Side-chain swaps in a nanobody against the Mical CH domain

The target is the calponin-homology (CH) domain of the [F-actin]-monooxygenase Mical from Drosophila melanogaster.

Target sequence: LPQGATLLRWISAQLHSYQFIPELKEASDVFRNGRVLCALINRYRPDLIDYAATKDMSPVECNELSFAVLERELHIDRVMSAKQSLDLTELESRIWLNYLDQICDLFR

Starting nanobody, numbered sequentially along the chain: EVQLVESGGGLVQPGRSLTLSCAASGFTFSTTIFGWYRQAPGKQRELVAVIDDDLWTYADSVKGRFTISRDNAKNSIYLQMNSLRPEDTALYYCAAIPESRFSIYWGQGTQVTVSS

Folding the sequences together gives this model.
Amino acid sequence: LPQGATLLRWISAQLHSYQFIPELKEASDVFRNGRVLCALINRYRPDLIDYAATKDMSPVECNELSFAVLERELHIDRVMSAKQSLDLTELESRIWLNYLDQICDLFR
Amino acid sequence: EVQLVESGGGLVQPGRSLTLSCAASGFTFSTTIFGWYRQAPGKQRELVAVIDDDLWTYADSVKGRFTISRDNAKNSIYLQMNSLRPEDTALYYCAAIPESRFSIYWGQGTQVTVSS
């Protein structure tokens, strides 16, 4: 997808002031430590996720929280489980980029 | 108008096989990713298998047992499920992820129950 790098760059820019955000070069970088989506949601909807509270949570726990909030509160359907988000194939990465694009369209 | 209709679910004994079908209309097949997802009672919906052109992937729990395929002429996607286990019991959904960024489309689901 020609938009993947642009999408990841946009996410990084939104999170410039957040701690524990890795460099985002691939879709897997968004999910591996679990904090990226939690931070993104906190940036735009601090009422839904307390970012400071995530520092003691595992990557799976963080992704579960963000996916649940996105589905329940922001109406973006899950595309895979939180466990599956930590070990992506190329095709899964394309699906996750589509999911990320939906999230970013919500906030842009 | 887009539509996804699953069929082929049922009650089977462990070790048996089922083939799920999904009739899909209103999609451009060459640019749409299709998938099978499942949701067991009390669990989150999870990916089972996806297909896009010549690429496919499977959840680890089904590799070697399940095969996804599609027939573009019939606008249909299939999931061949072999060596079924009780933990495969779930509501199975067909999903379409078109090149458009605005929606993921879900079918209504077909129940698969594997009981000894």
């Amino acid at each position: 997808l020609p938009q993947g790098a642009t999408l990841l760059r946009w996410i990084s820019a939104q999170l410039h002031s957040y701690q524990f955000i890795p460099e985002l070069k691939e879709a897997s970088d968004v999910f591996r430590n679990g904090r990226v989506l939690c931070a993104l949601i906190n940036r735009y909807r601090p009422d839904l996720i307390d970012y400071a509270a995530t520092k003691d949570m595992s990557p799976v726990e963080c992704n579960e929280l963000s996916f649940a909030v996105l589905e329940r509160e922001l109406h973006i359907d899950r595309v895979m489980s939180a466990k599956q988000s930590l070990d992506l194939t190329e095709l899964e990465s394309r699906i996750w980029l589509n999911y990320l694009d939906q999230i970013c369209d919500l906030f842009r | 108008e887009v539509q996804l209709v699953e069929s082929g679910g049922g009650l089977v004994q462990p070790g048996r096989s089922l083939t799920l079908s999904c009739a899909a209309s209103g999609f451009t097949f060459s640019t749409t990713i299709f998938g099978w997802y499942r949701q067991a009672p009390g669990k989150q919906r999870e990916l089972v298998a996806v297909i896009d052109d010549d690429l496919w992937t499977y959840a680890d729990s089904v590799k070697g047992r399940f095969t996804i395929s599609r027939d573009n002429a019939k606008n249909s996607i299939y999931l061949q499920m072999n060596s079924l286990r009780p933990e495969d019991t779930a509501l199975y959904y067909c999903a379409a992820i078109p090149e458009s960024r605005f929606s993921i489309y879900w079918g209504q689901g077909t129940q698969v129950t594997v009981s000894s």

The structures here are computed rather than measured, so read every effect on binding as a prediction.

Step 1. What happens when p.Ser100Arg and p.Arg101Ser shift an arginine one place along the binder's CDR3 loop?

Prediction: Binding is expected to stay about the same. The nanobody has no reliable placement on the target before or after, so there are no contacts to compare. The starting design is retained.

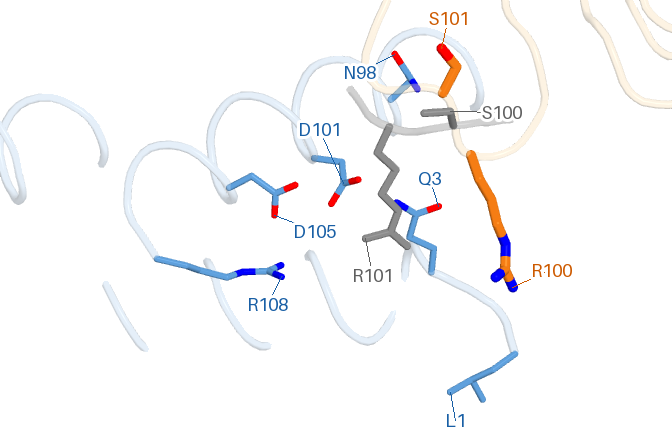
Swaps p.Ser100Arg and p.Arg101Ser, with old side chains gray, new ones orange, and target residues including Asp101, Asp105 and Arg108 blue. Throughout, dashed lines are the polar contacts of just the one model drawn; the text follows the consensus of the predictions, so the two can differ.

Step 2. How does the binder fare with p.Asp52Leu in CDR2 and p.Pro98Ile in CDR3?

Prediction: The modelled interaction gets stronger. The nanobody now takes a defined position, with its Leu52 against target Leu91 and its Ile98 just grazing target Asn98. A hydrocarbon plausibly suits Leu91 better than a charged aspartate, and removing proline may free the loop's backbone, but neither swap can be credited alone. Both are carried forward.

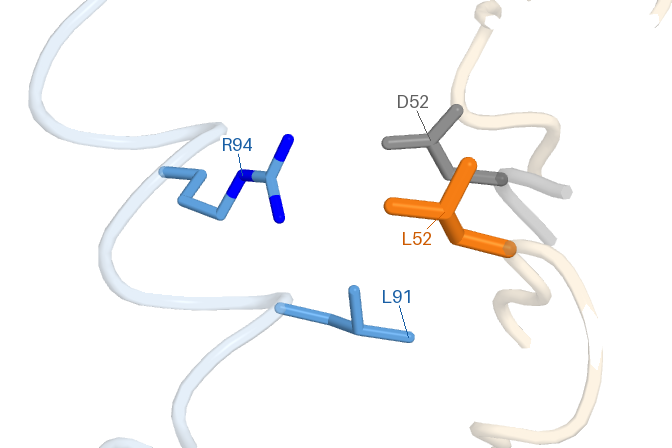
Swap p.Asp52Leu with target Leu91 and Arg94.

Step 3. What do aromatic rings do when introduced by p.Leu52Trp in CDR2 and p.Glu99Tyr in CDR3?

Prediction: They are expected to hurt greatly. Binder Leu52 lay against target Leu91, and binder Glu99 formed a salt bridge with target Arg94; now no dependable arrangement emerges. Tryptophan may be too bulky, and tyrosine lacks the negative charge, so either could be responsible. Neither is kept.

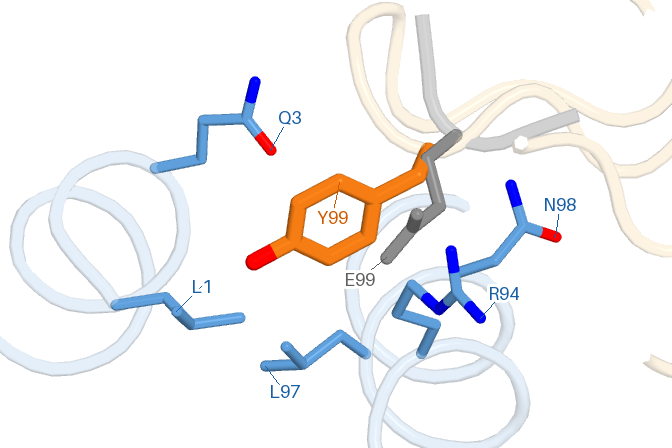
Swap p.Glu99Tyr with target residues including Arg94, Leu97 and Asn98.

Step 4. What follows from p.Ile51Leu in CDR2 together with p.Ile98Leu in CDR3?

Prediction: This is a poorer predicted binder than the best design so far. Binder Ile51 and Ile98 only brushed target Leu91 and Asn98, respectively, yet the variant cannot be placed with confidence. Such light contacts do not explain the result, though isoleucine's branching near the backbone may help shape a loop. Both isoleucines stay.

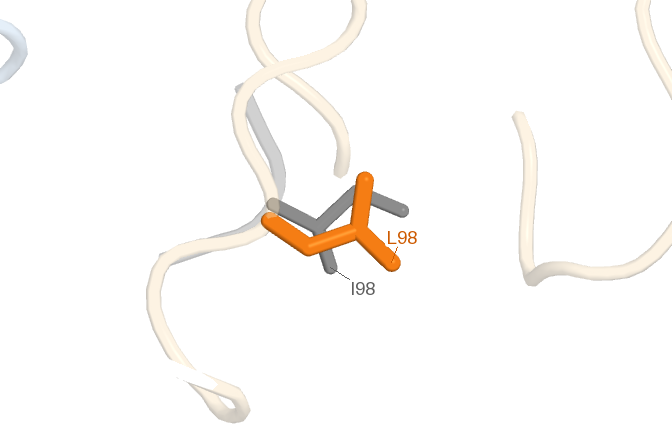
Swap p.Ile98Leu, with no target residue near enough to draw.

Step 5. How does CDR3 respond to p.Ile97Leu and p.Glu99Asp?

Prediction: The pair is predicted to weaken binding and is dropped. Binder Ile97 rested on target Ile95 and Asn98 while binder Glu99 paired with target Arg94; afterward the binding position is uncertain. Both swaps preserve chemical character, which suggests that shape or reach matters at one or both sites.

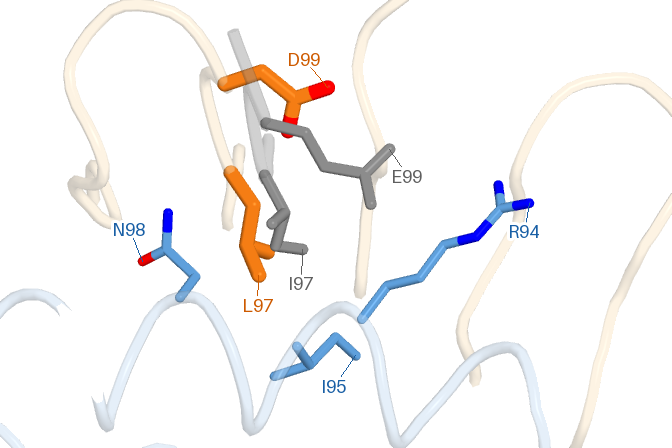
Swaps p.Ile97Leu and p.Glu99Asp with target Arg94, Ile95 and Asn98.

Step 6. What comes of shortening side chains with p.Ser30Gly in CDR1 and p.Ile104Val in CDR3?

Prediction: The modelled interaction is essentially unchanged. Binder position 30 has no consistent partner either way. Binder Ile104 sat against target Val79, whereas valine only skims Val79, Asn98 and Gln102. Elsewhere, binder Ile33 trades target Arg94 for Leu91 and Ile95, binder Thr57 gains target Glu92, and binder Leu55 leaves target Leu91. These shifts may cancel out, and neither swap is adopted.

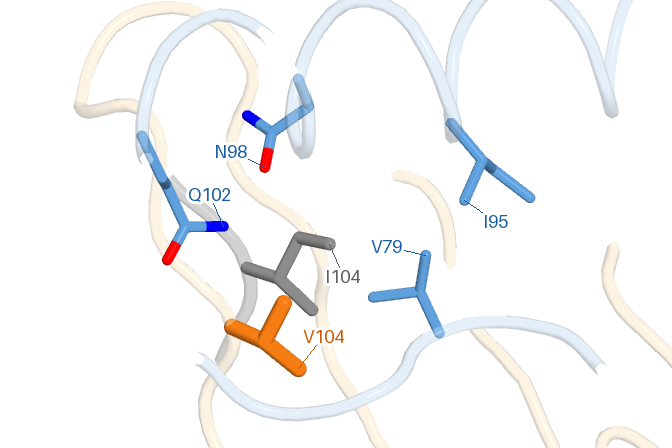
Swap p.Ile104Val with target Val79, Ile95, Asn98 and Gln102.

Step 7. What does p.Glu99Asp do by itself?

Prediction: It is expected to hurt. The binder's glutamate both leaned on target Arg94 and paired with its charge, but with aspartate the complex has no clear geometry. Being one carbon shorter, aspartate probably reaches the arginine less well. This swap could account for step 5, leaving the effect of p.Ile97Leu unknown. Glu99 stays.

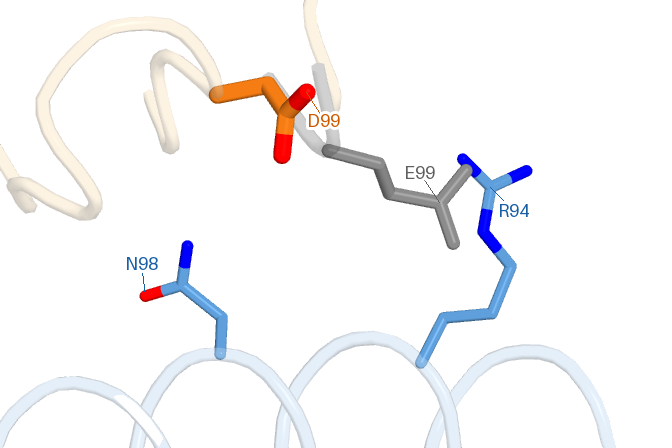
Swap p.Glu99Asp with target Arg94 and Asn98.

Step 8. What if p.Phe102Lys replaces a ring in CDR3 with a positive charge?

Prediction: The swap is predicted to strengthen binding greatly. Binder Phe102 lay against target Gln3 and Asp101. Lysine instead runs alongside target Asp101 and Asp105 and forms a salt bridge with Asp105. This acidic stretch of helix appears to suit a positive side chain, even with the like charge of target Arg108 nearby. Lys102 joins the best design so far.

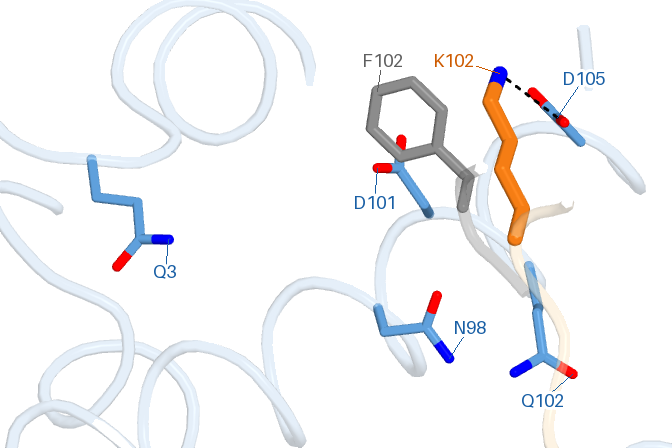
Swap p.Phe102Lys with target residues including Gln3, Asp101 and Asp105.

Step 9. What is the effect of removing one carbon from CDR1 with p.Ile33Val?

Prediction: The modelled interaction gets weaker. Binder Ile33 nestled against target Leu91 and Ile95, while valine makes only glancing contact with target Arg94 and Ile95. Hydrogen bonds from binder Thr57 to target Thr89 and from binder Ser103 to target Asn98 also disappear. Valine seems too small to cover this hydrophobic patch, and Ile33 is retained.

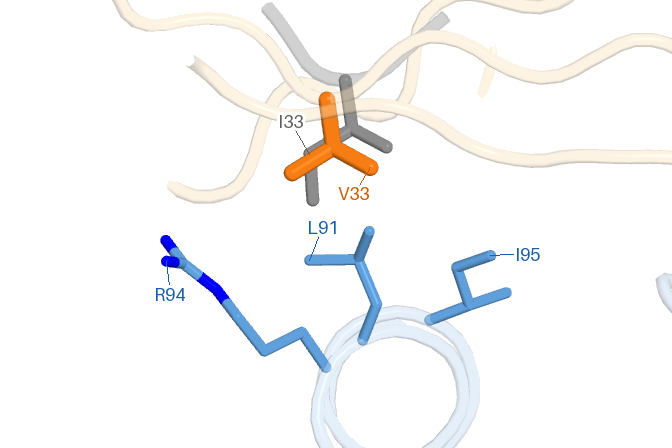
Swap p.Ile33Val with target Leu91, Arg94 and Ile95.

Step 10. How does p.Ser103Asn in CDR3 affect the design?

Prediction: It yields a poorer predicted binder. Binder Ser103 made a backbone hydrogen bond to target Asn98, whereas asparagine merely grazes target Gln102. Binder Leu52 gains contact with target Arg94, and binder Lys102 a backbone hydrogen bond to target Gln102, but the binder's Thr57 hydrogen bond and Glu99 salt bridge are lost. The larger side chain may displace the loop. Serine stays.

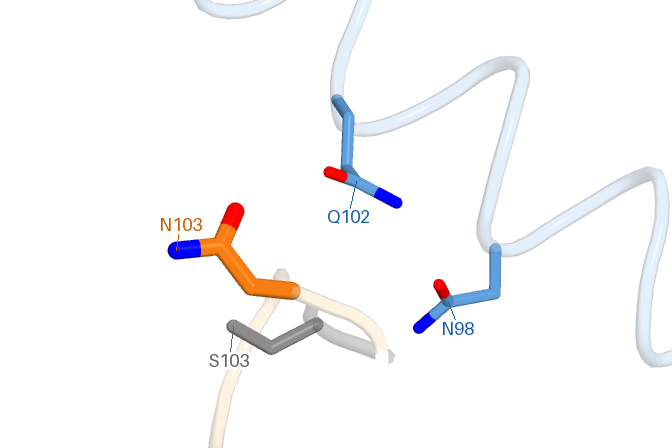
Swap p.Ser103Asn with target Asn98 and Gln102.

Step 11. What results from combining p.Ile33Trp in CDR1 with p.Leu52Met in CDR2?

Prediction: The modelled interaction gets far weaker, and both swaps are discarded. Binder Ile33 and Leu52 shared target Leu91, with Ile33 also covering target Ile95; the variant finds no convincing fit. Crowding by tryptophan is plausible, although methionine's part cannot be separated out.

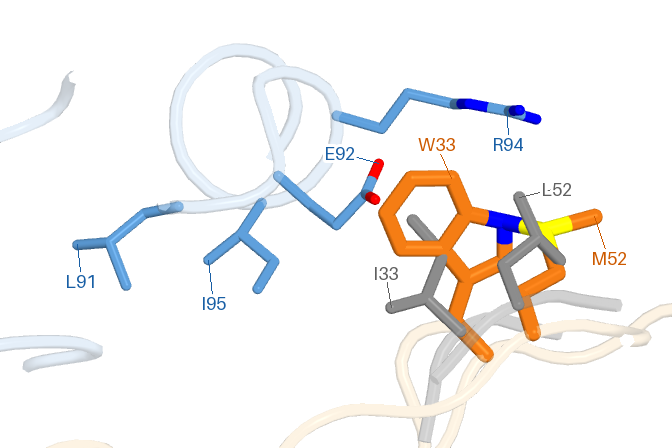
Swaps p.Ile33Trp and p.Leu52Met with target Leu91, Glu92, Arg94 and Ile95.

Step 12. What happens with p.Ile104Tyr in CDR3?

Prediction: The swap is predicted to weaken binding. Binder Ile104 rested only on target Val79. Tyrosine keeps that contact, adds target Ile95, Asn98, Tyr99 and Gln102, and hydrogen-bonds to the backbone of Ile95 and Tyr99. Binder Lys102 also gains a salt bridge to target Asp101. The contacts do not explain the outcome, a reminder that touching more of the target need not improve a design. Ile104 remains.

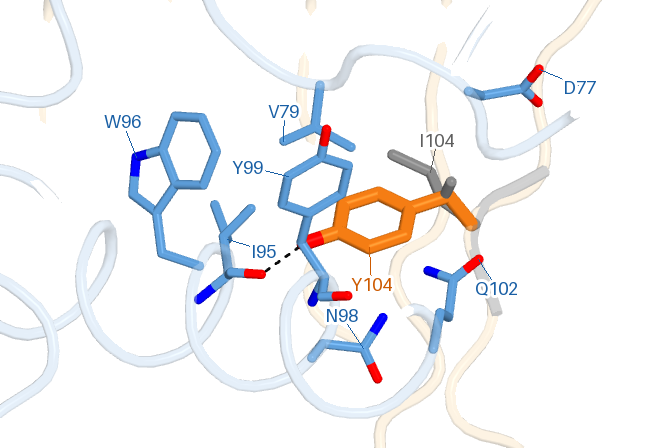
Swap p.Ile104Tyr with target residues including Val79, Ile95, Asn98, Tyr99 and Gln102.

Step 13. How do p.Val50Phe in CDR2 and p.Glu99Ser in CDR3 perform together?

Prediction: They are expected to hurt. Phenylalanine keeps valine's contacts with target Leu91 and Ile95 and adds Met80, but serine gives up the salt bridge to target Arg94 and finds no lasting partner. Among other shifts, binder Thr57 moves its hydrogen bond from target Thr89 to Glu92, and binder Ser103 loses its bond to target Asn98. A cost from losing glutamate would fit step 7, though phenylalanine may contribute. Neither swap is kept.

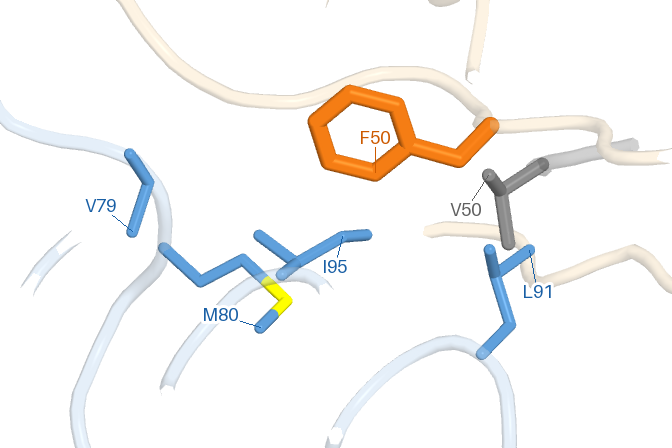
Swap p.Val50Phe with target Val79, Met80, Leu91 and Ile95.

Step 14. What if p.Ser103Gly removes a CDR3 side chain altogether?

Prediction: The variant is a poorer predicted binder. Glycine preserves the backbone hydrogen bond to target Asn98, and binder Lys102 pairs with target Asp101 and no longer sits close to Arg108. However, binder Glu99 loses its salt bridge to target Arg94, as in step 10. Serine, which is retained, may hold the loop in a shape that neither replacement supports.

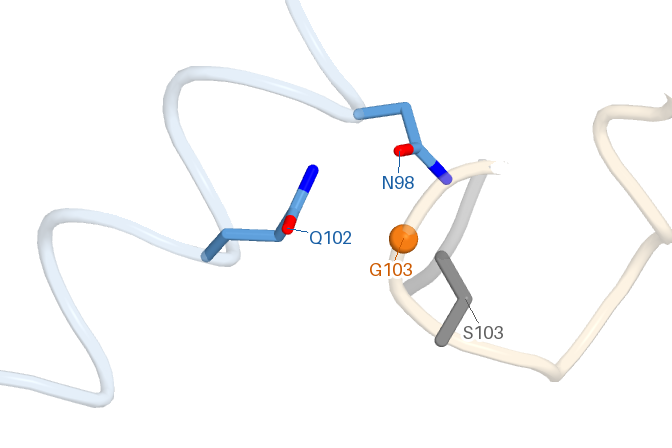
Swap p.Ser103Gly with target Asn98 and Gln102.

Step 15. What follows when p.Ile33Arg and p.Lys102Val move a positive charge from CDR3 to CDR1?

Prediction: The pair is predicted to weaken binding sharply. Binder Ile33 covered target Leu91 and Ile95, and binder Lys102 paired with target Asp105; now no trustworthy placement remains. Putting a charge by the hydrophobic patch and a hydrocarbon by the acidic one could mismatch both sites. The best design so far stands.

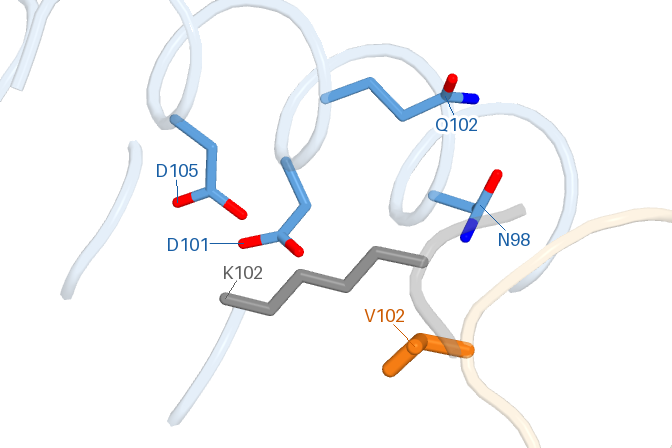
Swap p.Lys102Val with target Asn98, Asp101, Gln102 and Asp105.

Step 16. What does p.Phe34Met do in CDR1?

Prediction: The modelled interaction gets much stronger, and the swap is kept. Neither side chain touches the target consistently, and binder Leu47, Leu52 and Ile104 lose their packing against target Met80, Leu91 and Val79, respectively. The contacts therefore do not explain the gain. This position usually faces a nanobody's core, so methionine may alter how CDR1 is supported.

The best design overall combines p.Phe34Met, p.Asp52Leu, p.Pro98Ile and p.Phe102Lys. It is a far better predicted binder than the start, with a confidently modelled interface.

Final sequence: EVQLVESGGGLVQPGRSLTLSCAASGFTFSTTIMGWYRQAPGKQRELVAVILDDLWTYADSVKGRFTISRDNAKNSIYLQMNSLRPEDTALYYCAAIIESRKSIYWGQGTQVTVSS

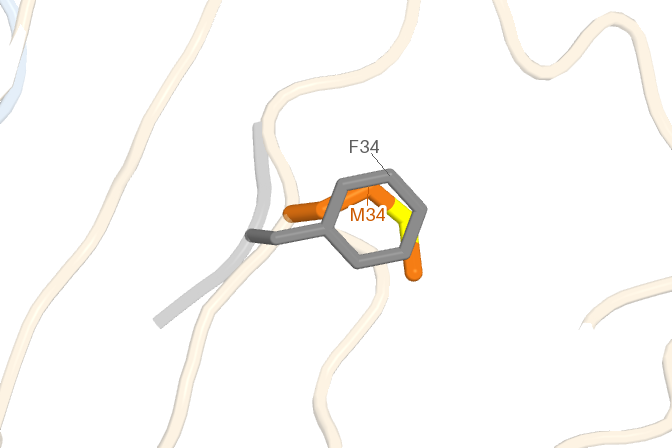
Swap p.Phe34Met, with no target residue near enough to draw.



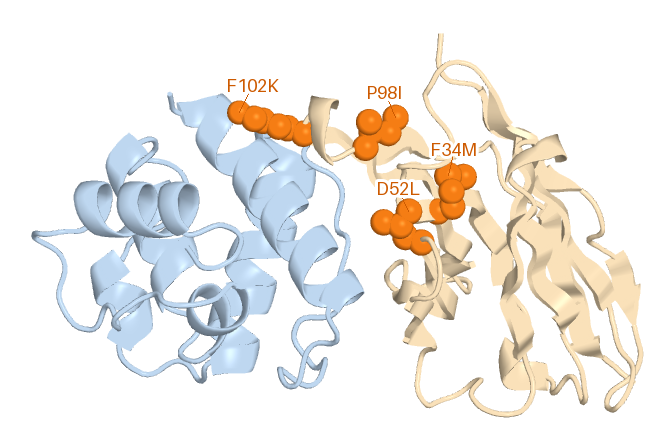
The whole final complex, with the target pale blue, the binder pale orange, and side chains that differ from the start as orange spheres.

Against this target, the predictions favor medium-sized hydrophobic side chains over the Leu91 and Ile95 patch, supplied by binder Ile33, Val50, Leu55 and Ile97. They also favor long, complementary charges in CDR3: binder Glu99 for target Arg94, and binder Lys102 for target Asp101 and Asp105. Hydrogen bonds complete the interface, linking binder Ser103 to target Asn98, binder Thr57 to target Thr89, and the binder's framework residues Gln44 and Trp106 to target Glu64 and Arg78, and to Asp77, respectively.

In the binder, the predictions also prefer methionine at 34, serine at 103, and Leu52 with Ile98 as a pair. They disfavor shortening Ile33 or Glu99 and placing tyrosine at 104, along with the tested combinations that put tryptophan or arginine at 33 or remove the charge at 99.